# Designing a nanobody against holo-ACP synthase

The target is holo-ACP synthase from *Cyclobacterium xiamenense*.

Target sequence: MIGTDIEEIRRIERIGRDKPNLLRRLFFPEEWAHALTKPNPWQTLTGIWCAKEAVWKACSNRAKFGVRDVCIRHRPSGRPEVWIAGLDWSEGIEVSISHTAKYAVAVALGLTA

Starting nanobody, numbered sequentially along the chain: QVQLVESGGGLVQAGASLRLSCAASGSISLYDALDVGWYRQAPGKQRELVAAIDFVRRTTNYADSVKGRFTISRDRAKNMVYLQMNSLKPEDTAVYYCNFDRVLRLEEYNSWGQGTQVTVSS

Backbone model:
Amino acid sequence: MIGTDIEEIRRIERIGRDKPNLLRRLFFPEEWAHALTKPNPWQTLTGIWCAKEAVWKACSNRAKFGVRDVCIRHRPSGRPEVWIAGLDWSEGIEVSISHTAKYAVAVALGLTA
Amino acid sequence: QVQLVESGGGLVQAGASLRLSCAASGSISLYDALDVGWYRQAPGKQRELVAAIDFVRRTTNYADSVKGRFTISRDRAKNMVYLQMNSLKPEDTAVYYCNFDRVLRLEEYNSWGQGTQVTVSS
Repeated sequence: MIGTDIEEIRRIERIGRDKPNLLRRLFFPEEWAHALTKPNPWQTLTGIWCAKEAVWKACSNRAKFGVRDVCIRHRPSGRPEVWIAGLDWSEGIEVSISHTAKYAVAVALGLTA
Repeated sequence: QVQLVESGGGLVQAGASLRLSCAASGSISLYDALDVGWYRQAPGKQRELVAAIDFVRRTTNYADSVKGRFTISRDRAKNMVYLQMNSLKPEDTAVYYCNFDRVLRLEEYNSWGQGTQVTVSS
């Protein structure tokens, strides 16, 4: 299954400025920490959120989980990897993230195990 | 029309145990939750936090007055949250409320149940 999501970077930034505790709760601590190491943390957080949504759209027919159960981890190379809390089959999920100055987009592919 | 329903309250003697349940239904799902919690309100007092689960960080928090006696838990598949209350004291007498804080499409929604009465006699 394929899932995709697109989101405005300004929307995530606005939430982070107006409701910082809410924004921090949308991400795993490691996702948040990763974004803070990047030159544009708002861009990175938006990309991660799009990836979480895309994974959910690609895989929600196979198992019950929430968008916030999806953790986007990053290899040393910077390549994103998917882990889903409470599920043991997430190794077959691929995700790619891209962005412009204004938008982030992600695509997820749920591979058959 | 009520999407959170508490149950399991009642009148008990000091030292007894009760298990409260909170059933979520309709559009409310534990899979969308940021946290869930139990709150209580005694007559003439402000509502206070009893126990909460932060779903993303996988942590629990308890009021000091209940630590070691109460345990919050959940079953996401059954869309249920529980509060096991042991060694009950008269000061635990209150209406107990379940609360969900959740996010849908980057919007925060907070929902309360109607409450269940717990009365602990000395």

All structures and binding outcomes here are predictions from computer models of the complex, not measurements.

## Round 1

Q: What does D32→N + R57→I + E108→Q do to the starting nanobody, our first parent?

A: The variant ranks worse and cannot be placed reliably on the target. In the parent, D32 in CDR1 makes a backbone hydrogen bond to target R68, R57 in CDR2 grazes target R25 and P29, and E108 in CDR3 rests against target L22. Three charges disappear at once, so no single replacement can be blamed.

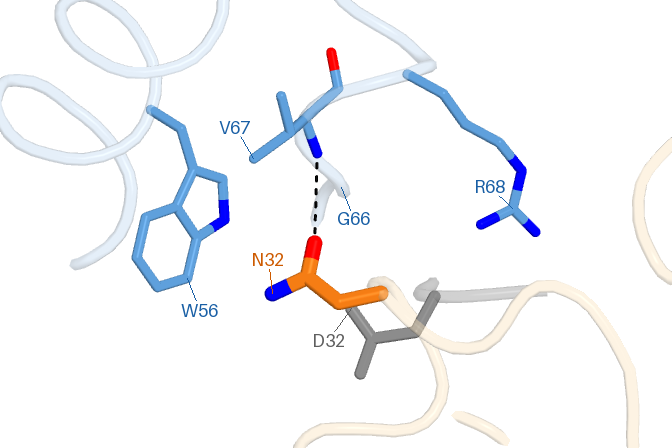
D32→N near target W56, G66, V67 and R68, with the old side chain gray, the new one orange and target residues blue. Each close-up shows one of several predicted models, with close polar atoms joined by dashes; the discussion ignores those that don't recur across predictions.

## Round 2

Q: How does F55→L in CDR2 fare?

A: It is predicted to strengthen binding and becomes the parent. F55 has no consistent contact, while the smaller leucine just brushes target R68. Elsewhere, target R25 loses its packing with binder L34 and its salt bridge with D101. These contacts do not readily explain the gain.

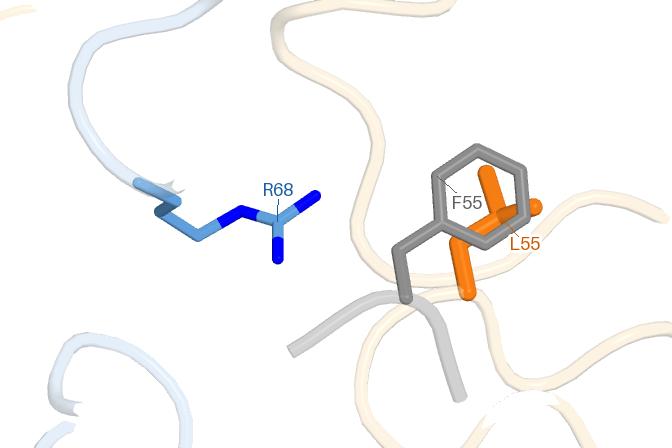
F55→L beside target R68.

## Round 3

Q: What follows from Y31→Q + D35→Q + R105→I?

A: The set is predicted to be strongly deleterious, and the parent stays. In CDR1, Y31 had lain against target K64 and F65, and D35 had formed a salt bridge with target R25. In CDR3, R105 had made a backbone hydrogen bond to target R11. The variant has no dependable model, but losing both an aromatic ring and an acid is a plausible cause.

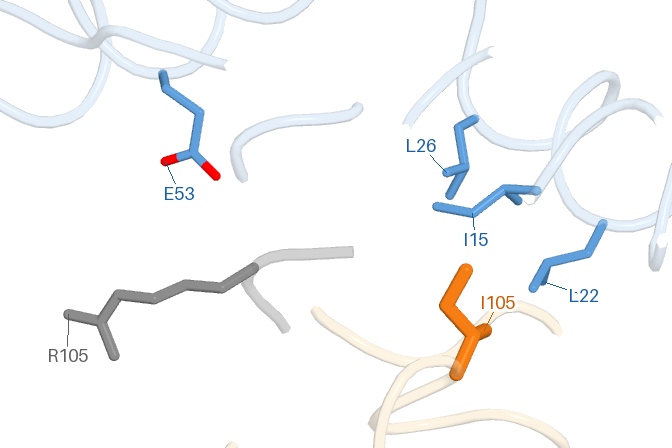
R105→I overlaid on the parent's pose, with target I15, L22, L26 and E53.

## Round 4

Q: What about R105→G alone?

A: It is expected to reduce affinity and is dropped. Glycine keeps the backbone hydrogen bond to target R11. Binder L34 regains contact with target R25, but E108 loses a salt bridge to target K19. Glycine's flexibility may loosen CDR3.

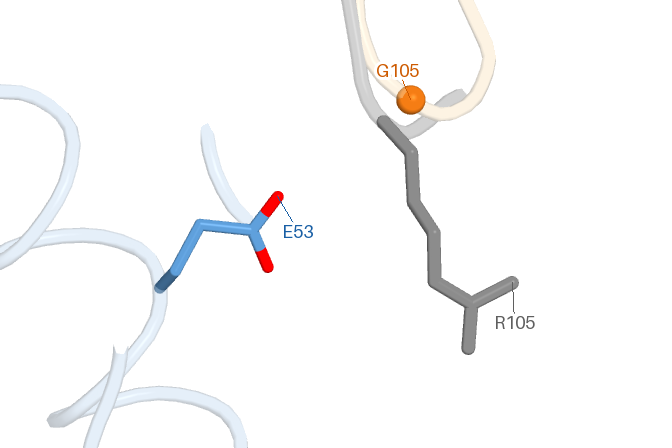
R105→G near target E53.

## Round 5

Q: How does R57→Y in CDR2 compare with the parent?

A: It is predicted to be neutral and is not adopted. The arginine has no lasting contact, whereas tyrosine lies against target R25. Aromatic rings pair well with arginine, but here the added contact brings no clear advantage.

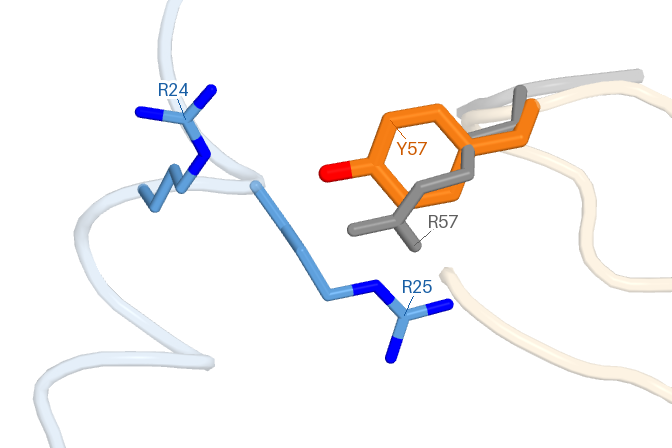
R57→Y with target R24 and R25.

## Round 6

Q: What is the effect of A33→Q in CDR1?

A: It is predicted to destabilize the complex severely and is discarded. The parent's A33 makes a backbone hydrogen bond to target R68, and the variant finds no convincing binding position. Glutamine could in principle make the same bond, so its longer side chain may crowd the site or reshape the loop.

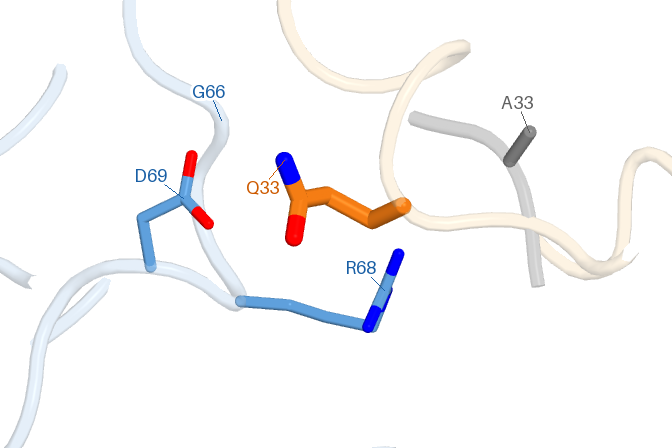
A33→Q overlaid on the parent's pose, with target G66, R68 and D69.

## Round 7

Q: What happens with L106→F in CDR3?

A: The variant ranks far worse and is set aside. L106 nestles among target E7, R11, I12, I15 and W49, a largely hydrophobic, helical patch. Phenylalanine gives up E7 and reaches target L26.

Binder D32, L34 and R58 gain contacts with target R68, R25 and A85, respectively. However, the D54 salt bridge to target R25 disappears, as do the bonds from R105 and E107 to target R11. The ring probably fits the patch less well than leucine.

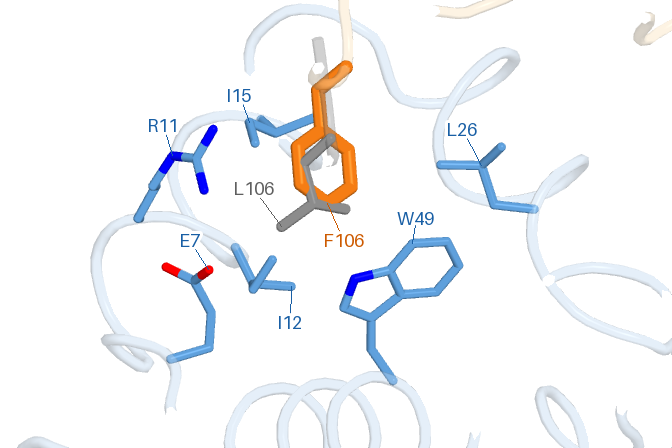
L106→F among target E7, R11, I12, I15, L26 and W49.

## Round 8

Q: How does D54→H + V56→L + R105→G turn out?

A: It is predicted to weaken binding sharply, so the parent stands. In CDR2, histidine loses the D54 salt bridge to target R25, and position 56 shifts from R25 to target L26, F27, F28 and R68. G105 retains its backbone bond.

Binder D101 and E108 now pair with target R25, though E108 lets go of target K19, and L34 trades its backbone bond to R25 for packing. The missing acid is a suspect, but R105→G was already unfavorable alone.

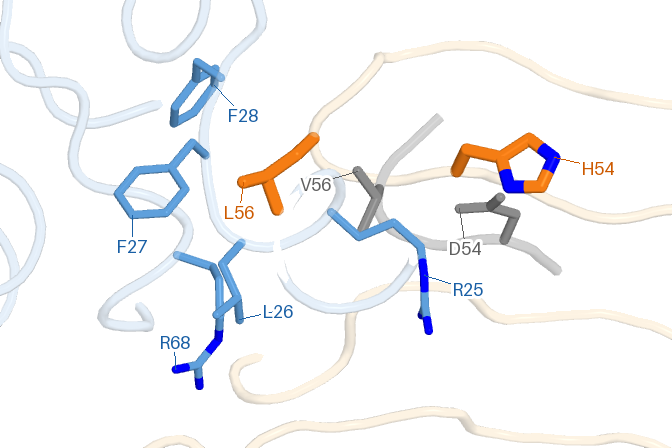
V56→L and D54→H with target R25, L26, F27, F28 and R68.

## Round 9

Q: What comes of A33→D + D35→G + D54→Y?

A: The combination is expected to reduce affinity greatly and is dropped. No trustworthy arrangement of the complex emerges. Binder D35 and D54 had both formed salt bridges with target R25, which neither glycine nor tyrosine can do. Aspartate also enlarges position 33, whose backbone had bonded to target R68. Any of these could contribute.

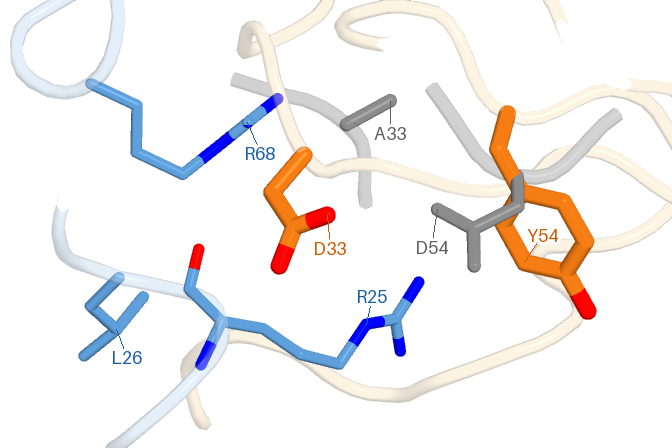
A33→D and D54→Y overlaid on the parent's pose, with target R25, L26 and R68.

## Round 10

Q: What does R57→Y + D101→K + L104→R do?

A: It is predicted to be beneficial, and all three replacements enter the new parent. Y57 again lies against target R25. In CDR3, position 101 has no regular contact before or after, while R104 skims target W56, which leucine did not. Binder E108 adds packing with target K19.

Since R57→Y was neutral alone, the gain probably involves the CDR3 replacements or the combination, but their shares cannot be separated.

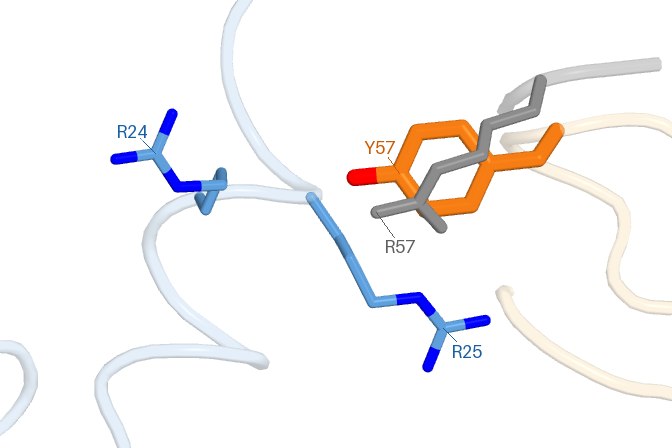
R57→Y with target R24 and R25.

## Round 11

Q: How does R104→Q + R105→D + L106→I fare in CDR3?

A: It ranks far worse, with no reliable bound structure, and is not kept. The parent's R104 grazes target W56, R105 bonds to target R11 through the backbone, and L106 occupies the hydrophobic patch. R105 also sits near the like-charged target K57, so an acid might seem suitable. Any such benefit could be masked by its neighbors, including an isoleucine that branches closer to the backbone than leucine does.

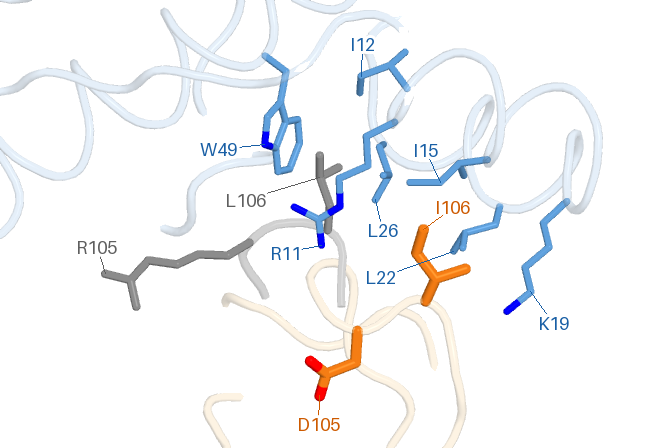
L106→I and R105→D overlaid on the parent's pose, with target R11, I12, I15, K19, L22, L26 and W49.

## Round 12

Q: What does L106→F do in the current parent?

A: It is predicted to be deleterious, though less so than in round 7, and leucine stays. The ring keeps target R11, I12, I15 and W49 and adds L23 and L26, but again loses E7. Binder E108 stops packing against target K19. Shape appears to matter more here than extra hydrophobic surface.

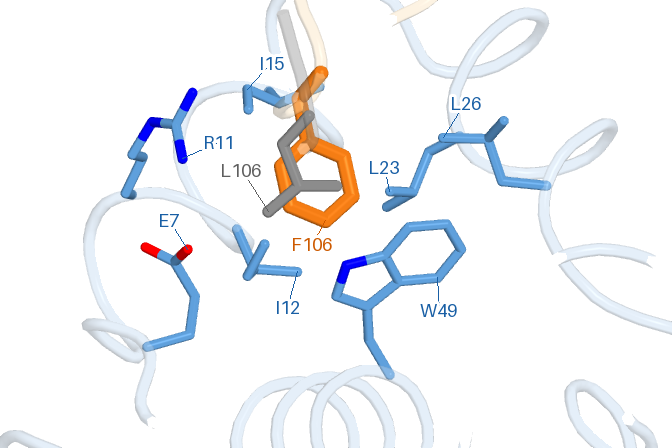
L106→F among target E7, R11, I12, I15, L23, L26 and W49.

## Round 13

Q: What is the result of R58→D + K101→N + R105→G?

A: The variant ranks about the same, and the parent is retained. Positions 58 in CDR2 and 101 in CDR3 make no consistent contact in either form. G105 keeps the backbone bond to target R11 and removes the positive charge near target K57, while binder E108 loses its packing with target K19. Charge relief or the other replacements may offset the cost of glycine seen in round 4.

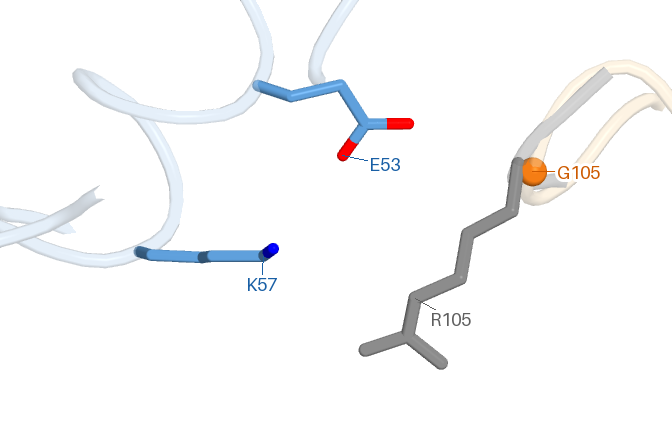
R105→G near target E53 and K57.

## Round 14

Q: What about Y31→G + L34→I + R105→K?

A: The set is predicted to destabilize the complex greatly and is discarded. The model cannot settle on a placement. Glycine removes the ring that lay against target K64 and F65. Binder L34, in CDR1, had contacted target L26 and R68 and made a backbone bond to R25, a fit isoleucine might disturb. Lysine preserves the positive charge near target K57. The individual effects remain unresolved.

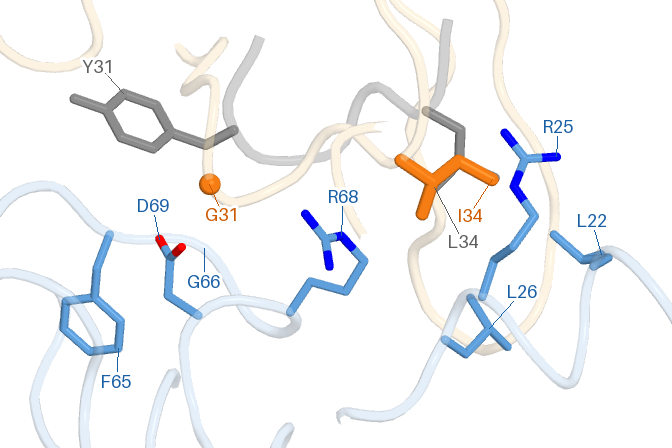
L34→I and Y31→G with target L22, R25, L26, F65, G66, R68 and D69.

## Round 15

Q: How does Y31→V + Y57→N + L106→K compare?

A: It is expected to reduce affinity sharply, and the parent is unchanged. The variant lacks a credible binding position. It removes the tyrosines that met target K64, F65 and R25, and puts a charge where leucine sat among target I12, I15 and W49. Burying lysine there would probably be costly, although this round does not isolate that effect.

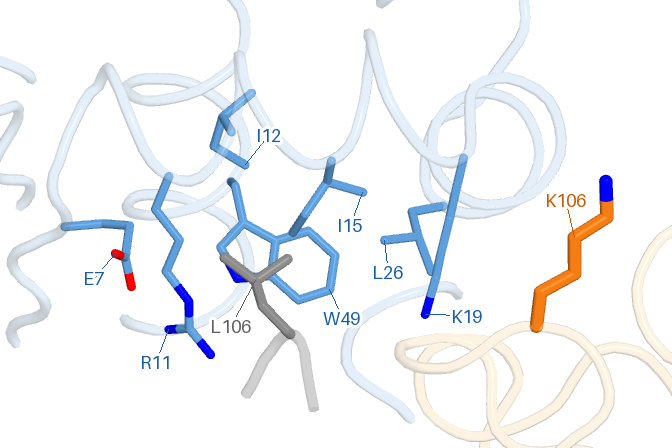
L106→K overlaid on the parent's pose, with target E7, R11, I12, I15, K19, L26 and W49.

## Round 16

Q: What does Y31→L do by itself?

A: It is predicted to weaken binding and is not adopted. Leucine still touches target K64 and F65, while binder E108 loses its packing with target K19. A flat aromatic ring may suit this target loop's lysine and phenylalanine better than an aliphatic side chain does.

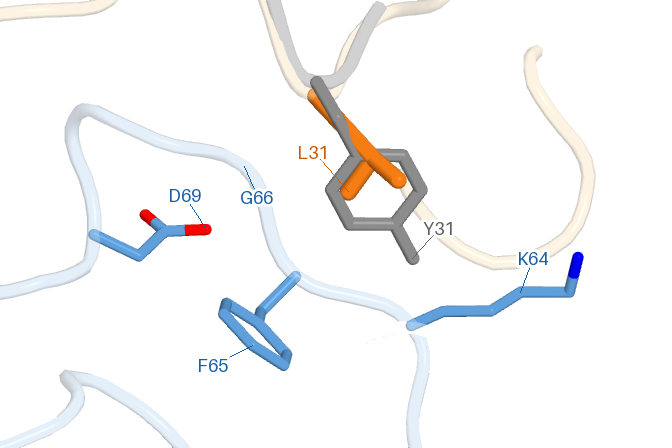
Y31→L with target K64, F65, G66 and D69.

## Round 17

Q: What is the effect of Y57→M?

A: The variant ranks worse, so tyrosine stays. Methionine does not hold the contact with target R25, and binder E108 again loses its packing with target K19. The ring may help in this parent, but arginine ranked level with tyrosine in round 5 without that contact, so the explanation is incomplete.

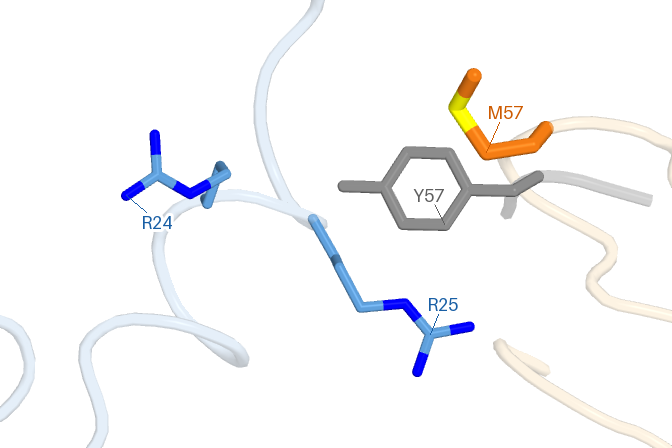
Y57→M with target R24 and R25.

## Round 18

Q: How does D54→M + V56→Y + R104→I turn out?

A: It is predicted to be strongly deleterious and is dropped. M54 loses the salt bridge to target R25, and I104 loses the light touch on target W56. Y56 keeps valine's contact with R25 and adds both packing and a hydrogen bond to target F27, the latter through F27's backbone. Binder L34 gains packing with R25, and R105 pairs with target D5. As in round 8, the new contacts seem not to compensate for the loss of D54, though other replacements accompany it each time.

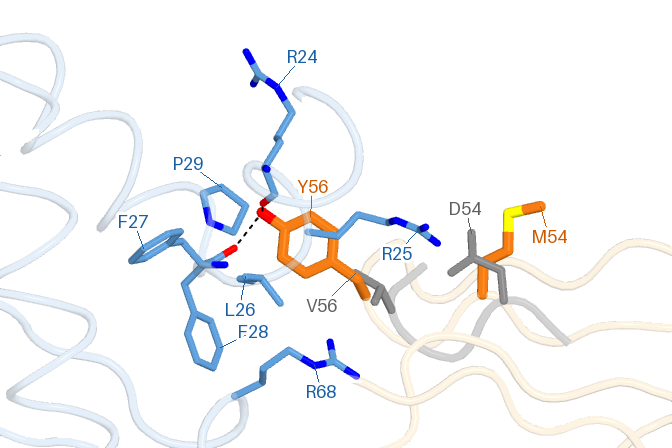
V56→Y and D54→M with target R24, R25, L26, F27, F28, P29 and R68.

## The final design

The best design is the parent from round 10, carrying F55→L + R57→Y + D101→K + L104→R. It ranks far better than the start, and its predicted interface is moderately confident.

Final sequence: QVQLVESGGGLVQAGASLRLSCAASGSISLYDALDVGWYRQAPGKQRELVAAIDLVYRTTNYADSVKGRFTISRDRAKNMVYLQMNSLKPEDTAVYYCNFKRVRRLEEYNSWGQGTQVTVSS

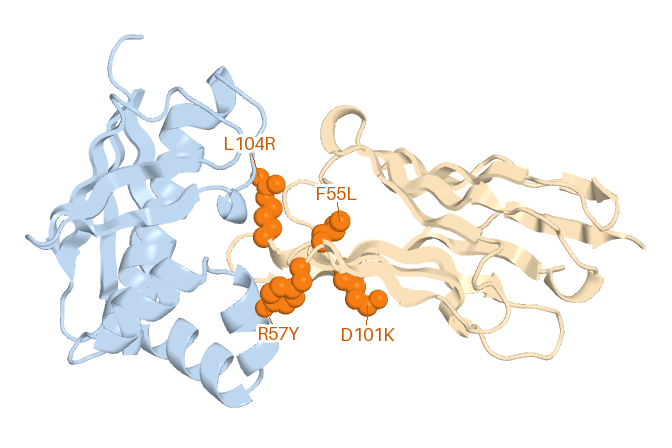
The final complex, with the target pale blue, the binder pale orange and side chains that differ from the start as orange spheres.

## What this target wants

The predictions favor surrounding target R25 with acids at binder positions 35 and 54, alongside packing from V56 and Y57. Every variant lacking either acid ranks far worse, although each has other replacements too. Further salt bridges in the model join binder E107 to target R11, E108 to K19, and framework R76 to D69.

In CDR3, the predictions favor leucine at 106 for the patch around target I12, I15 and W49, with binder V103 against target L26 and a backbone bond from position 105 to target R11. In CDR1, they favor tyrosine at 31 against target K64 and F65 and a small alanine at 33 beside target R68, with L34 contacting target L26 and R68. Leucine is preferred to phenylalanine at binder position 55, and K101 and R104 are supported only as part of a set.

The predictions argue against extra bulk at binder positions 33 and 106, removing the ring at 31, methionine at 57, glycine alone at 105, and trading the acids around target R25 for more packing.